The target is a class I SAM-dependent methyltransferase from Streptomyces.

Target sequence: MSLFESAAVDYARHRPGIPDEVVRLLAGVLEGIDRPVLLDLGAGTGQVPAALVPAMPRIARVDLVDADEGMLREAAARLPSLPSAGTIAFHTMPAEEFTTPHAGYRNRRRIIT

Starting minibinder: RLLIDKRLKGRRIFIFPLDEDEEPDEEGRRRFLFIIISPDGRDIVIREVEAPDEDEAEAEADARAEAL

Predicted complex (target, then binder):
């Protein structure tokens, strides 16, 4: 089973989530947008917010959703805080059970992963 | 490196390959990142998916964009 090849697993744990080119594209798309919200469905160990948050300091809130609590625990260890004093929240549940946008999502652009 | 930048029924779709310098998995599938922007620009959906090649990745992105 390819997921248990030891070298591949070790390398996957140390990789950043999103290429710099993608981060720059998203920053351009969000230019001038204040306080967007990042929703990471199937967040795993948080690779996506780890790549996006440092490049987009206006992100007001990150919600990470994953059914595997162990994955979210690793994500929490990786993601200490948002630069603009926003909120990072973790939700252990299947992605299809996560409710559509909270009140905090109203009137904001959403980055949904 | 950006593979696809296109529009579909008001949505904007971007597709990037992930881990280009890694070999495909045992099933020959590669990893891609989709970025899909809704017609009103309010939602930006980012998905990592596995597909055997760029054509199949694009087909999956189209289907997800139509569902958005």
């Amino acid at each position: 089973m390819s997921l248990f090849e030891s070298a591949a697993v070790d390398y996957a744990r140390h990789r950043p989530g999103i290429p710099d080119e993608v981060v720059r594209l998203l920053a351009g798309v969000l230019e001038g947008i204040d306080r967007p919200v990042l929703l990471d469905l199937g967040a795993g160990t948080g690779q996506v917010p780890a790549a996006l948050v440092p490049a987009m300091p206006r992100i007001a809130r990150v919600d990470l959703v994953d059914a595997d609590e162990g994955m979210l625990r690793e994500a929490a260890a990786r993601l200490p805080s948002l630069p603009s004093a926003g909120t990072i929240a973790f939700h252990t549940m299947p992605a299809e059970e996560f409710t559509t946008p909270h009140a905090g999502y109203r009137n904001r652009r959403r980055i949904i992963t | 490196r950006l593979l696809i930048d296109k529009r579909l029924k008001g949505r904007r779709i971007f597709i990037f390959p992930l881990d280009e310098d890694e070999e495909p998995d045992e099933e020959g599938r590669r990893r891609f990142l989709f970025i899909i922007i809704s017609p009103d620009g309010r939602d930006i959906v980012i998905r990592e998916v596995e597909a055997p090649d760029e054509d199949e990745a694009e087909a999956e992105a189209d289907a997800r964009a139509e569902a958005l």

Nothing here comes from experiment: every structure and every effect on binding is computed.

What does Ile37Lys do in the binder's third strand?

Prediction: The variant is expected to be a weaker binder and is dropped. Lysine still touches the target's Val29, but the pose shifts. A charged side chain probably suits this nonpolar helix surface less than isoleucine does.

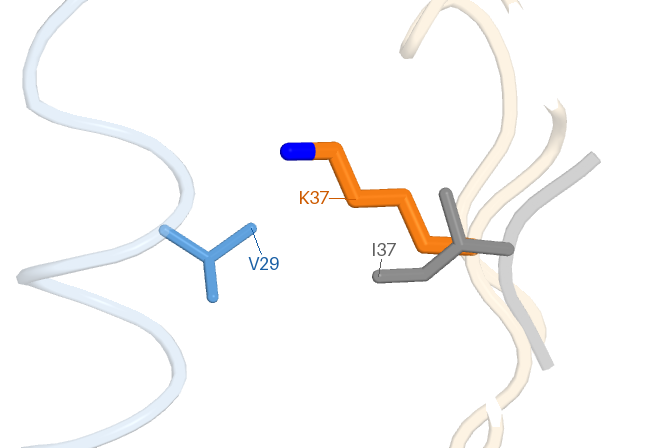
Ile37Lys beside target Val29, with the old side chain gray, the new one orange and target residues blue. Each close-up shows one of several predicted models, with close polar atoms joined by dashes; the text follows the consensus of the predictions, so the two can differ.

How does Ile46Gln, in the fourth strand, compare with the start?

Prediction: Affinity is predicted to rise, making this the current lead. Glutamine keeps the backbone hydrogen bonding with target Ile112 and the contact with Thr113, but trades Leu26 for Ile18. As the pose shifts, binder Ile35 reaches target Val22, so the benefit may come from how the whole binder settles.

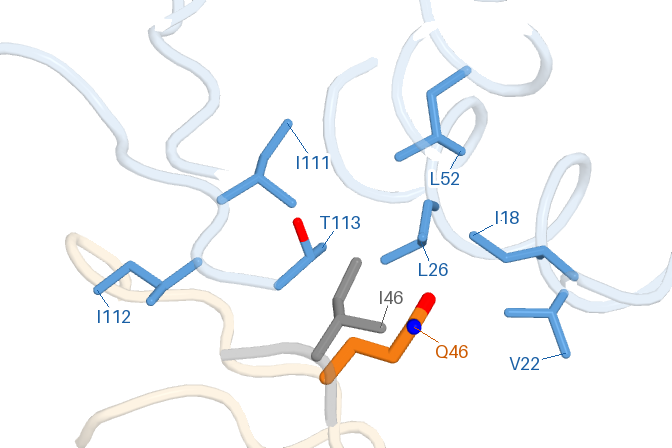
Ile46Gln with target Ile18, Leu26, Ile112 and Thr113.

What follows from Leu18Ile in a binder loop?

Prediction: Expected binding is about the same, and leucine stays. Leucine rests against target Pro19, which isoleucine only grazes, suggesting that this contact contributes little.

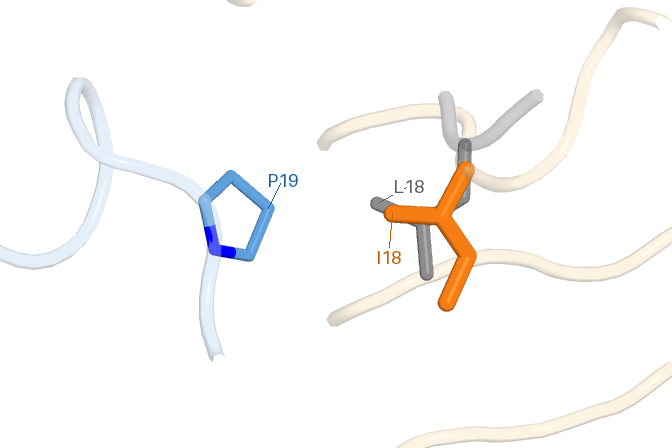
Leu18Ile near target Pro19.

What about Leu18Tyr at the same position?

Prediction: Computed affinity hardly moves, and the current lead stands. Tyrosine leaves target Pro19 to lie against Pro16 and hydrogen bond to the backbone of Pro16 and Gly17. Binder Leu33 moves from target Val22 to Pro19. The new bonds bring no evident net gain.

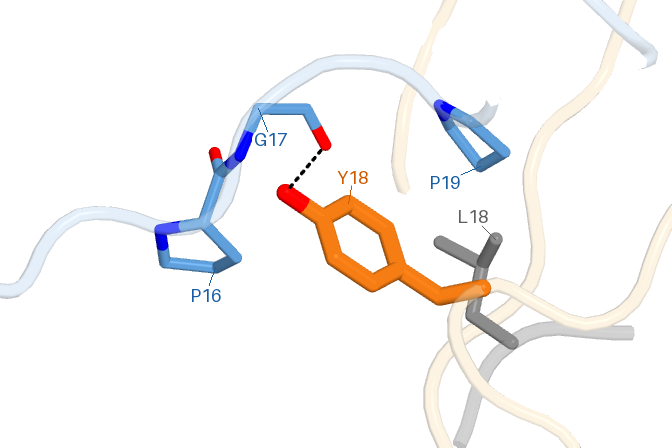
Leu18Tyr with target Pro16, Gly17 and Pro19.

How does Leu18Tyr/Glu50Gln, which includes a fourth-strand replacement, fare?

Prediction: It is expected to bind about as well as the current lead and is not kept. Tyrosine now merely brushes the target's Pro16, Gly17 and Pro19, so its hydrogen bonds appear unreliable. Neither residue at binder position 50 makes lasting contact.

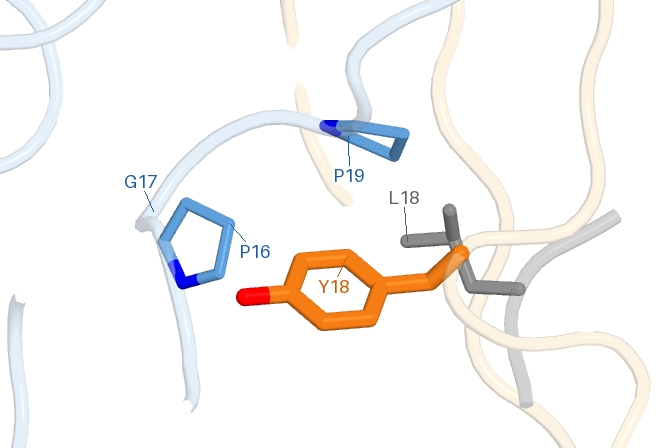
Leu18Tyr beside target Pro16, Gly17 and Pro19.

What happens when Leu33Val/Ile35Val shortens two third-strand side chains?

Prediction: The pair is predicted to boost binding and is carried forward. Val33 keeps target Val22 and adds Pro19, while Val35 gives up Val22 but holds Leu25 and Leu26. Binder Ile44 exchanges target Leu30 for Val29 and Arg109. Valine favors strands, and its compactness may fit the target helix better, though neither replacement is tested alone.

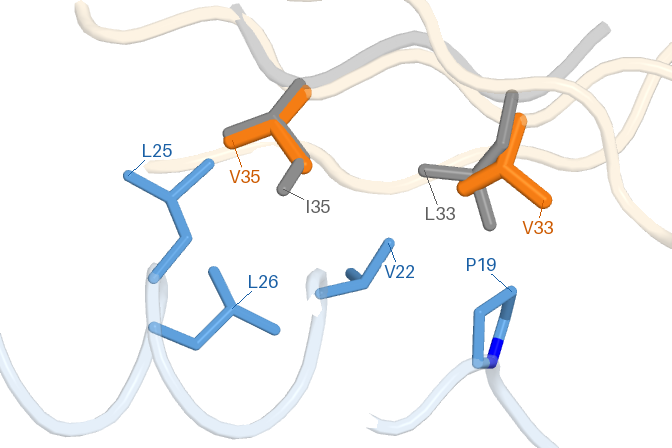
Leu33Val/Ile35Val against target Pro19, Val22, Leu25 and Leu26.

What is the effect of Arg1Met/Leu18Tyr/Glu48Ile, spanning the N-terminus, a loop and the fourth strand?

Prediction: This variant is expected to be a stronger binder and becomes the current lead. Met1 retains the backbone hydrogen bond to target Glu21. Tyr18 goes beyond leucine's Pro19 contact, also covering target Pro16 and Gly17 and hydrogen bonding to the Gly17 backbone. Ile48 just reaches Gly17, where glutamate had no steady partner. Since tyrosine made no difference earlier, it cannot take the credit alone.

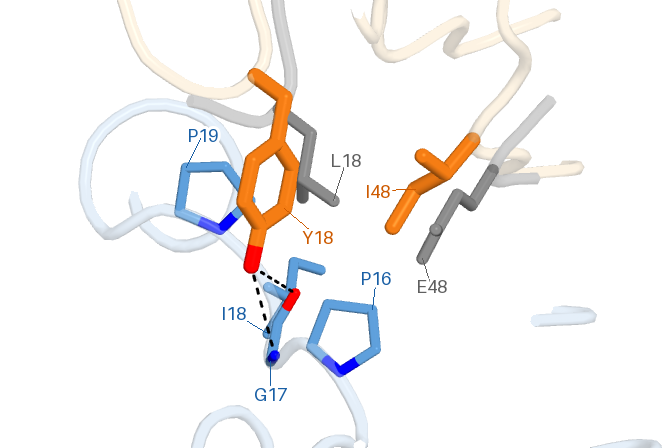
Leu18Tyr/Glu48Ile with the target residues from Pro16 to Pro19.

Where does Phe14Val/Arg42Asp/Ile48Leu lead, in the second strand, a loop and the fourth strand?

Prediction: Predicted affinity falls, and the variant is discarded. Asp42 keeps its backbone pairing with target Arg110 and adds a salt bridge to Arg109. Val14 still meets target Leu25, though with a smaller side chain, and Leu48 loses the faint Gly17 contact. Binder Leu2 and Ile37 let go of target Glu21 and Val29. These losses may outweigh the new charge pair.

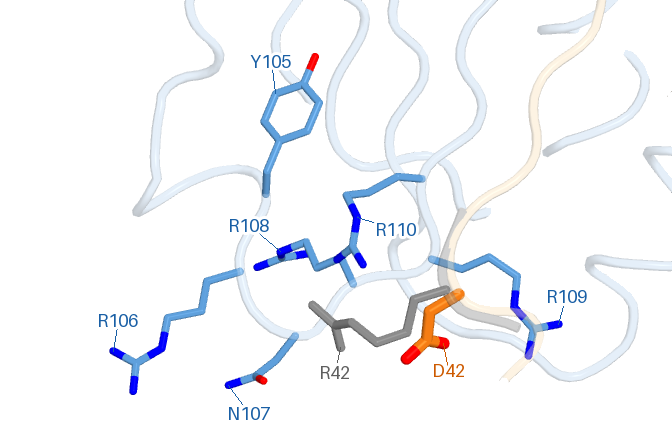
Arg42Asp near target Arg108, Arg109 and Arg110.

How does the binder respond to glutamates in a loop and the fourth strand, Tyr18Glu/Asp43Glu/Gln46Glu?

Prediction: It is predicted to bind far worse, in a different pose, and none is kept. Glu18 barely reaches the target loop that tyrosine covered, and Glu43 lacks aspartate's salt bridge to target Arg110. Glu46 pairs with target Leu39 and Leu41 instead of Ile112, close to the like-charged Asp40. Any of the three could be responsible.

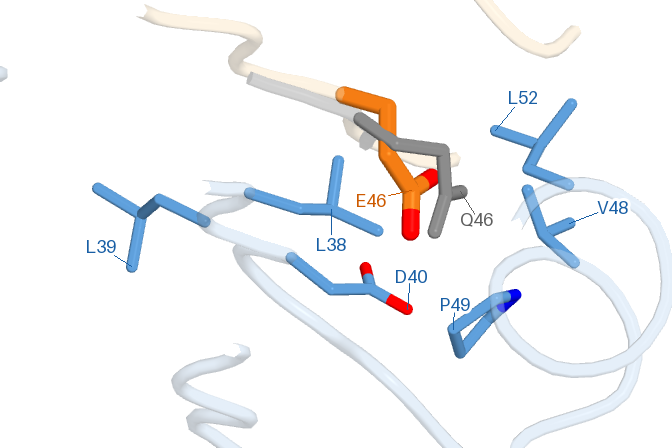
Gln46Glu near target Leu39, Asp40 and Val48, with the old binder laid onto the new pose.

What does Ile44His do in the fourth strand?

Prediction: This single replacement is predicted to diminish binding sharply, so isoleucine stays. No reliable pose emerges. Isoleucine nestles against target Leu30 and Ile111 while its backbone pairs with Arg110 and Ile112. A polar ring probably fits poorly where hydrophobic packing and strand pairing meet.

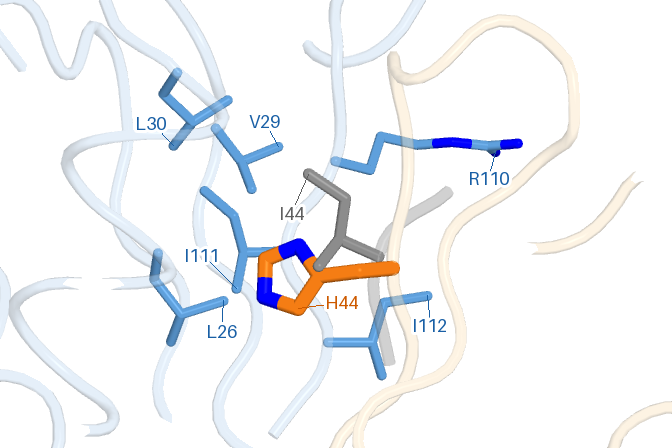
Ile44His laid onto the earlier design's pose, among target Leu30, Arg110, Ile111 and Ile112.

What comes of Arg42Asp/Glu50Gln?

Prediction: Modelled affinity is essentially unchanged, and the current lead remains. Asp42 again adds a salt bridge to target Arg109, binder Leu2 again loses its bond to target Glu21, and position 50 has no steady contact. Aspartate seems tolerated, which points to Phe14Val or Ile48Leu as the likelier cause of the earlier decline.

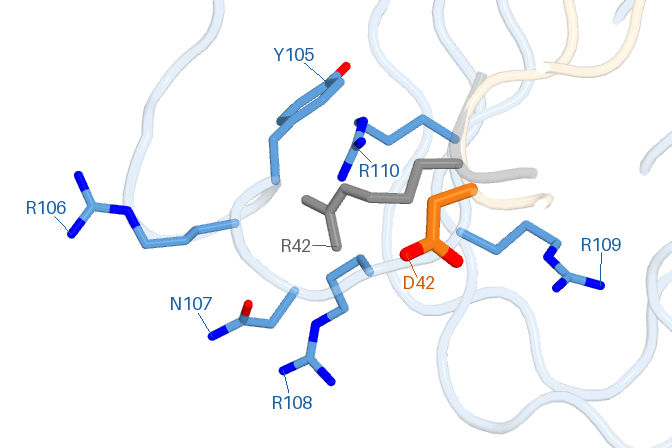
Arg42Asp with target Arg108, Arg109 and Arg110.

How does Tyr18Val/Asp43Trp/Gln46Met compare?

Prediction: A much weaker binder is expected, and it is set aside. Of tyrosine's target partners, Val18 keeps only Gly17. Trp43 skims target Arg108 and Arg110 and cannot form aspartate's salt bridge. Met46 still touches target Ile18 and Thr113, adding Val48, but loses the backbone pairing with Ile112. The pose shifts, and the loss of several polar links plausibly explains the drop.

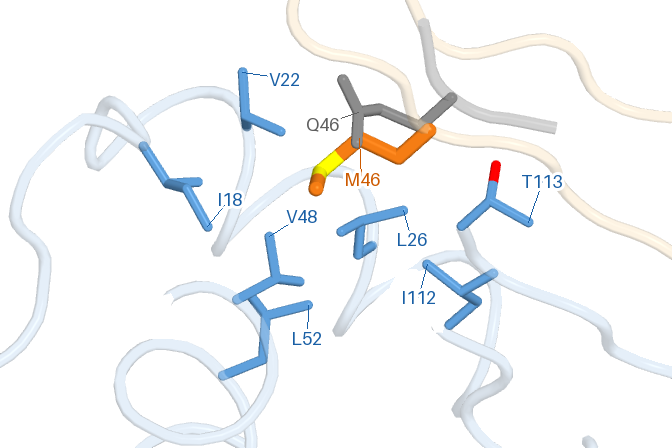
Gln46Met with target Ile18, Val48, Ile112 and Thr113.

What about Met1Phe/Arg42Lys, both in binder loops?

Prediction: Computed affinity falls steeply, with no dependable pose, and neither is retained. The old residues made backbone hydrogen bonds, Met1 to target Glu21 and Arg42 to target Arg110. The new ones could in principle do likewise, so the contacts leave this result unexplained.

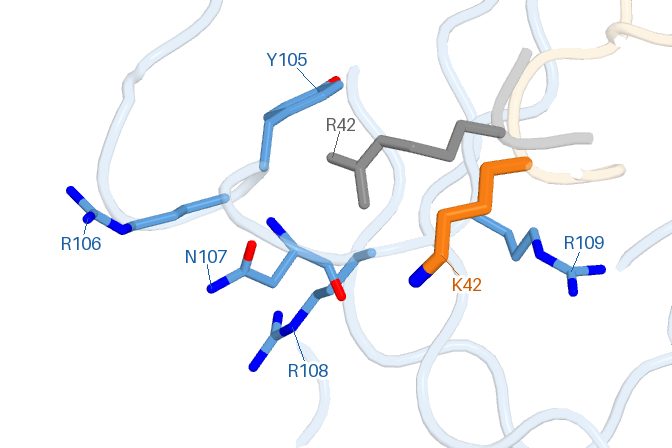
Arg42Lys laid onto the earlier design's pose, near target Arg108 and Arg109.

What does Val35Ala/Gln46Glu do to the third and fourth strands?

Prediction: The variant is predicted to bind far worse, adopts another pose and is dropped. Ala35 loses target Leu25 and Leu26, only brushing Val22. Glu46 leaves target Ile112 and ends up beside the like-charged Glu21. Both variants carrying Glu46 are displaced, hinting that negative charge is unwelcome there, although alanine may also be too small.

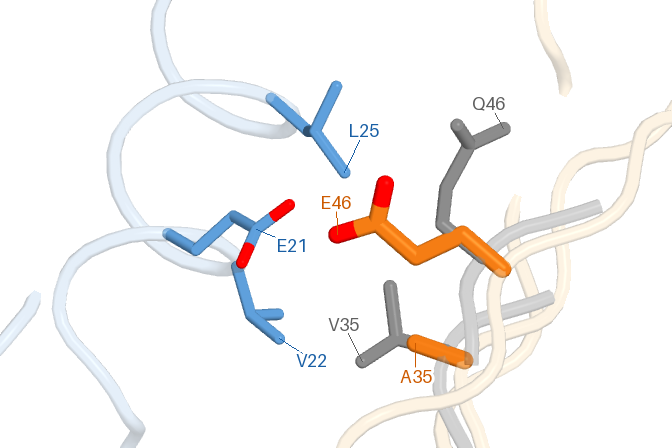
Val35Ala/Gln46Glu near target Glu21, Val22 and Leu25, with the old binder laid onto the new pose.

How does Met1His/Ile37Met perform?

Prediction: Expected affinity holds level, and the current lead is retained. His1 keeps the backbone bond to target Glu21, though binder Leu2 loses its own. Met37 touches target Val29 only lightly. Compared with the lysine variant, this suggests that being nonpolar matters more at position 37 than close packing does.

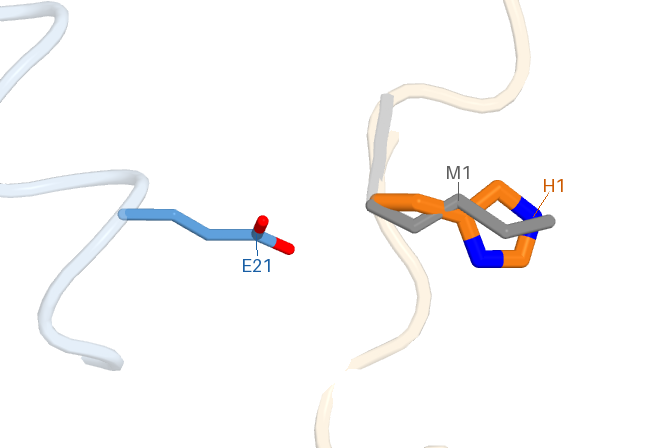
Met1His beside target Glu21.

What results from Leu2Phe/Arg31Leu, near the N-terminus and in the third strand?

Prediction: The pair is predicted to diminish binding greatly and is not adopted. Phe2 leans on target Leu25 instead of hydrogen bonding to Glu21, and Leu31 loses arginine's slight contact with target Pro16. Other variants lose that Glu21 bond harmlessly. More telling, perhaps, binder Gly41 loses its bond to target Arg109, and binder Ile44 slips off target Ile111.

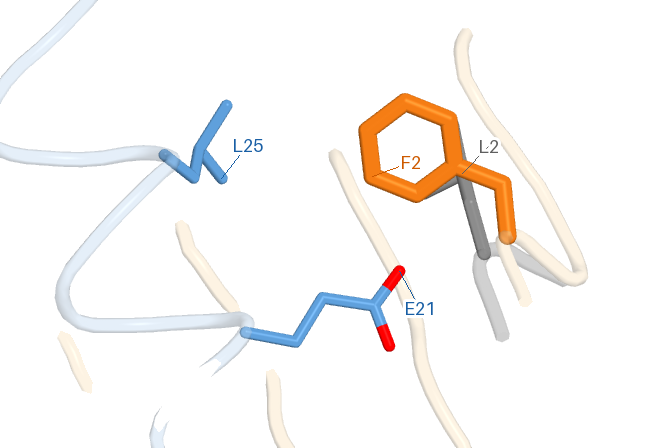
Leu2Phe with target Glu21 and Leu25.

What happens when Val33Ile/Val35Met/Ile44Trp enlarges three strand residues?

Prediction: Predicted affinity falls a long way, the pose changes, and the current lead stands. Ile33 leaves target Pro19 and Val22 for Val48, and Met35 keeps only Leu26. Trp44 contacts target Leu26, Val29, Leu30 and Leu38, but its backbone pairs with Val37 and Leu39 instead of Arg110 and Ile112. The added bulk probably cannot fit the original arrangement.

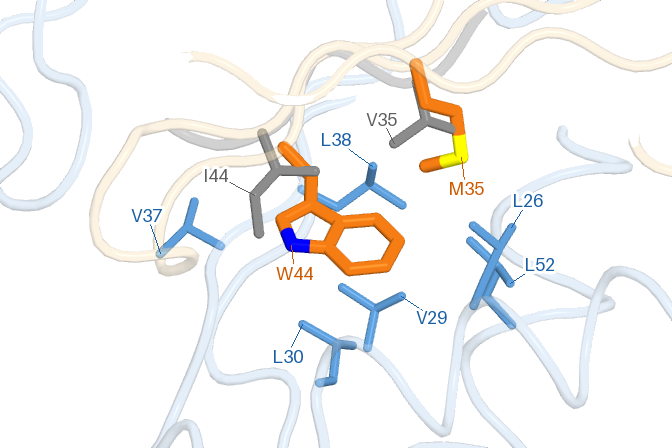
Val35Met/Ile44Trp near target Leu26, Val29, Leu30 and Leu38, with the old binder laid onto the new pose.

The best design carries Arg1Met/Leu18Tyr/Leu33Val/Ile35Val/Ile46Gln/Glu48Ile and is predicted to bind far better than the start, with a confidently modelled interface.

Final sequence: MLLIDKRLKGRRIFIFPYDEDEEPDEEGRRRFVFVIISPDGRDIVQRIVEAPDEDEAEAEADARAEAL

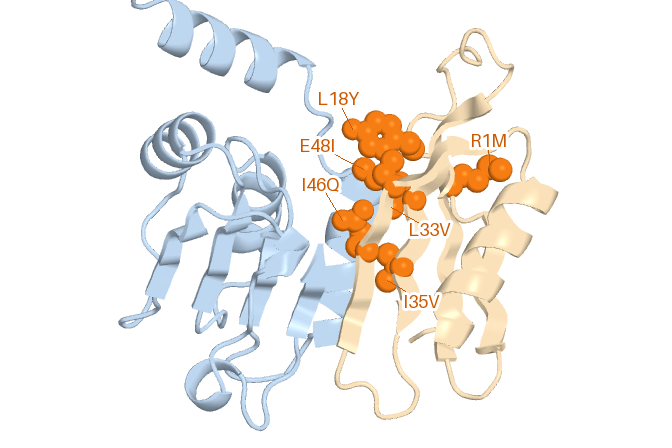
The final complex, with the target pale blue, the binder pale orange and side chains that differ from the start as orange spheres.

The predictions favor a binder whose residues 42 to 46 pair backbone to backbone with the target strand at Arg110 and Ile112. Along that edge, they favor hydrophobic isoleucine at 44, neutral glutamine at 46 and aspartate at 43 to meet target Arg110.

Against the target helix from Val22 to Val29, they favor nonpolar side chains: compact valines at binder positions 33 and 35, isoleucine or methionine at 37, and the original phenylalanines at 14 and 16. Tyr18 covers the target's Pro16 to Pro19 loop, but accompanies a gain only in combination.

The predictions argue against histidine at 44 and lysine at 37. Less certainly, because the replacements come in groups, they disfavor glutamate at 46, losing Asp43, extra bulk at 33, 35 and 44, and phenylalanine at 1 or 2.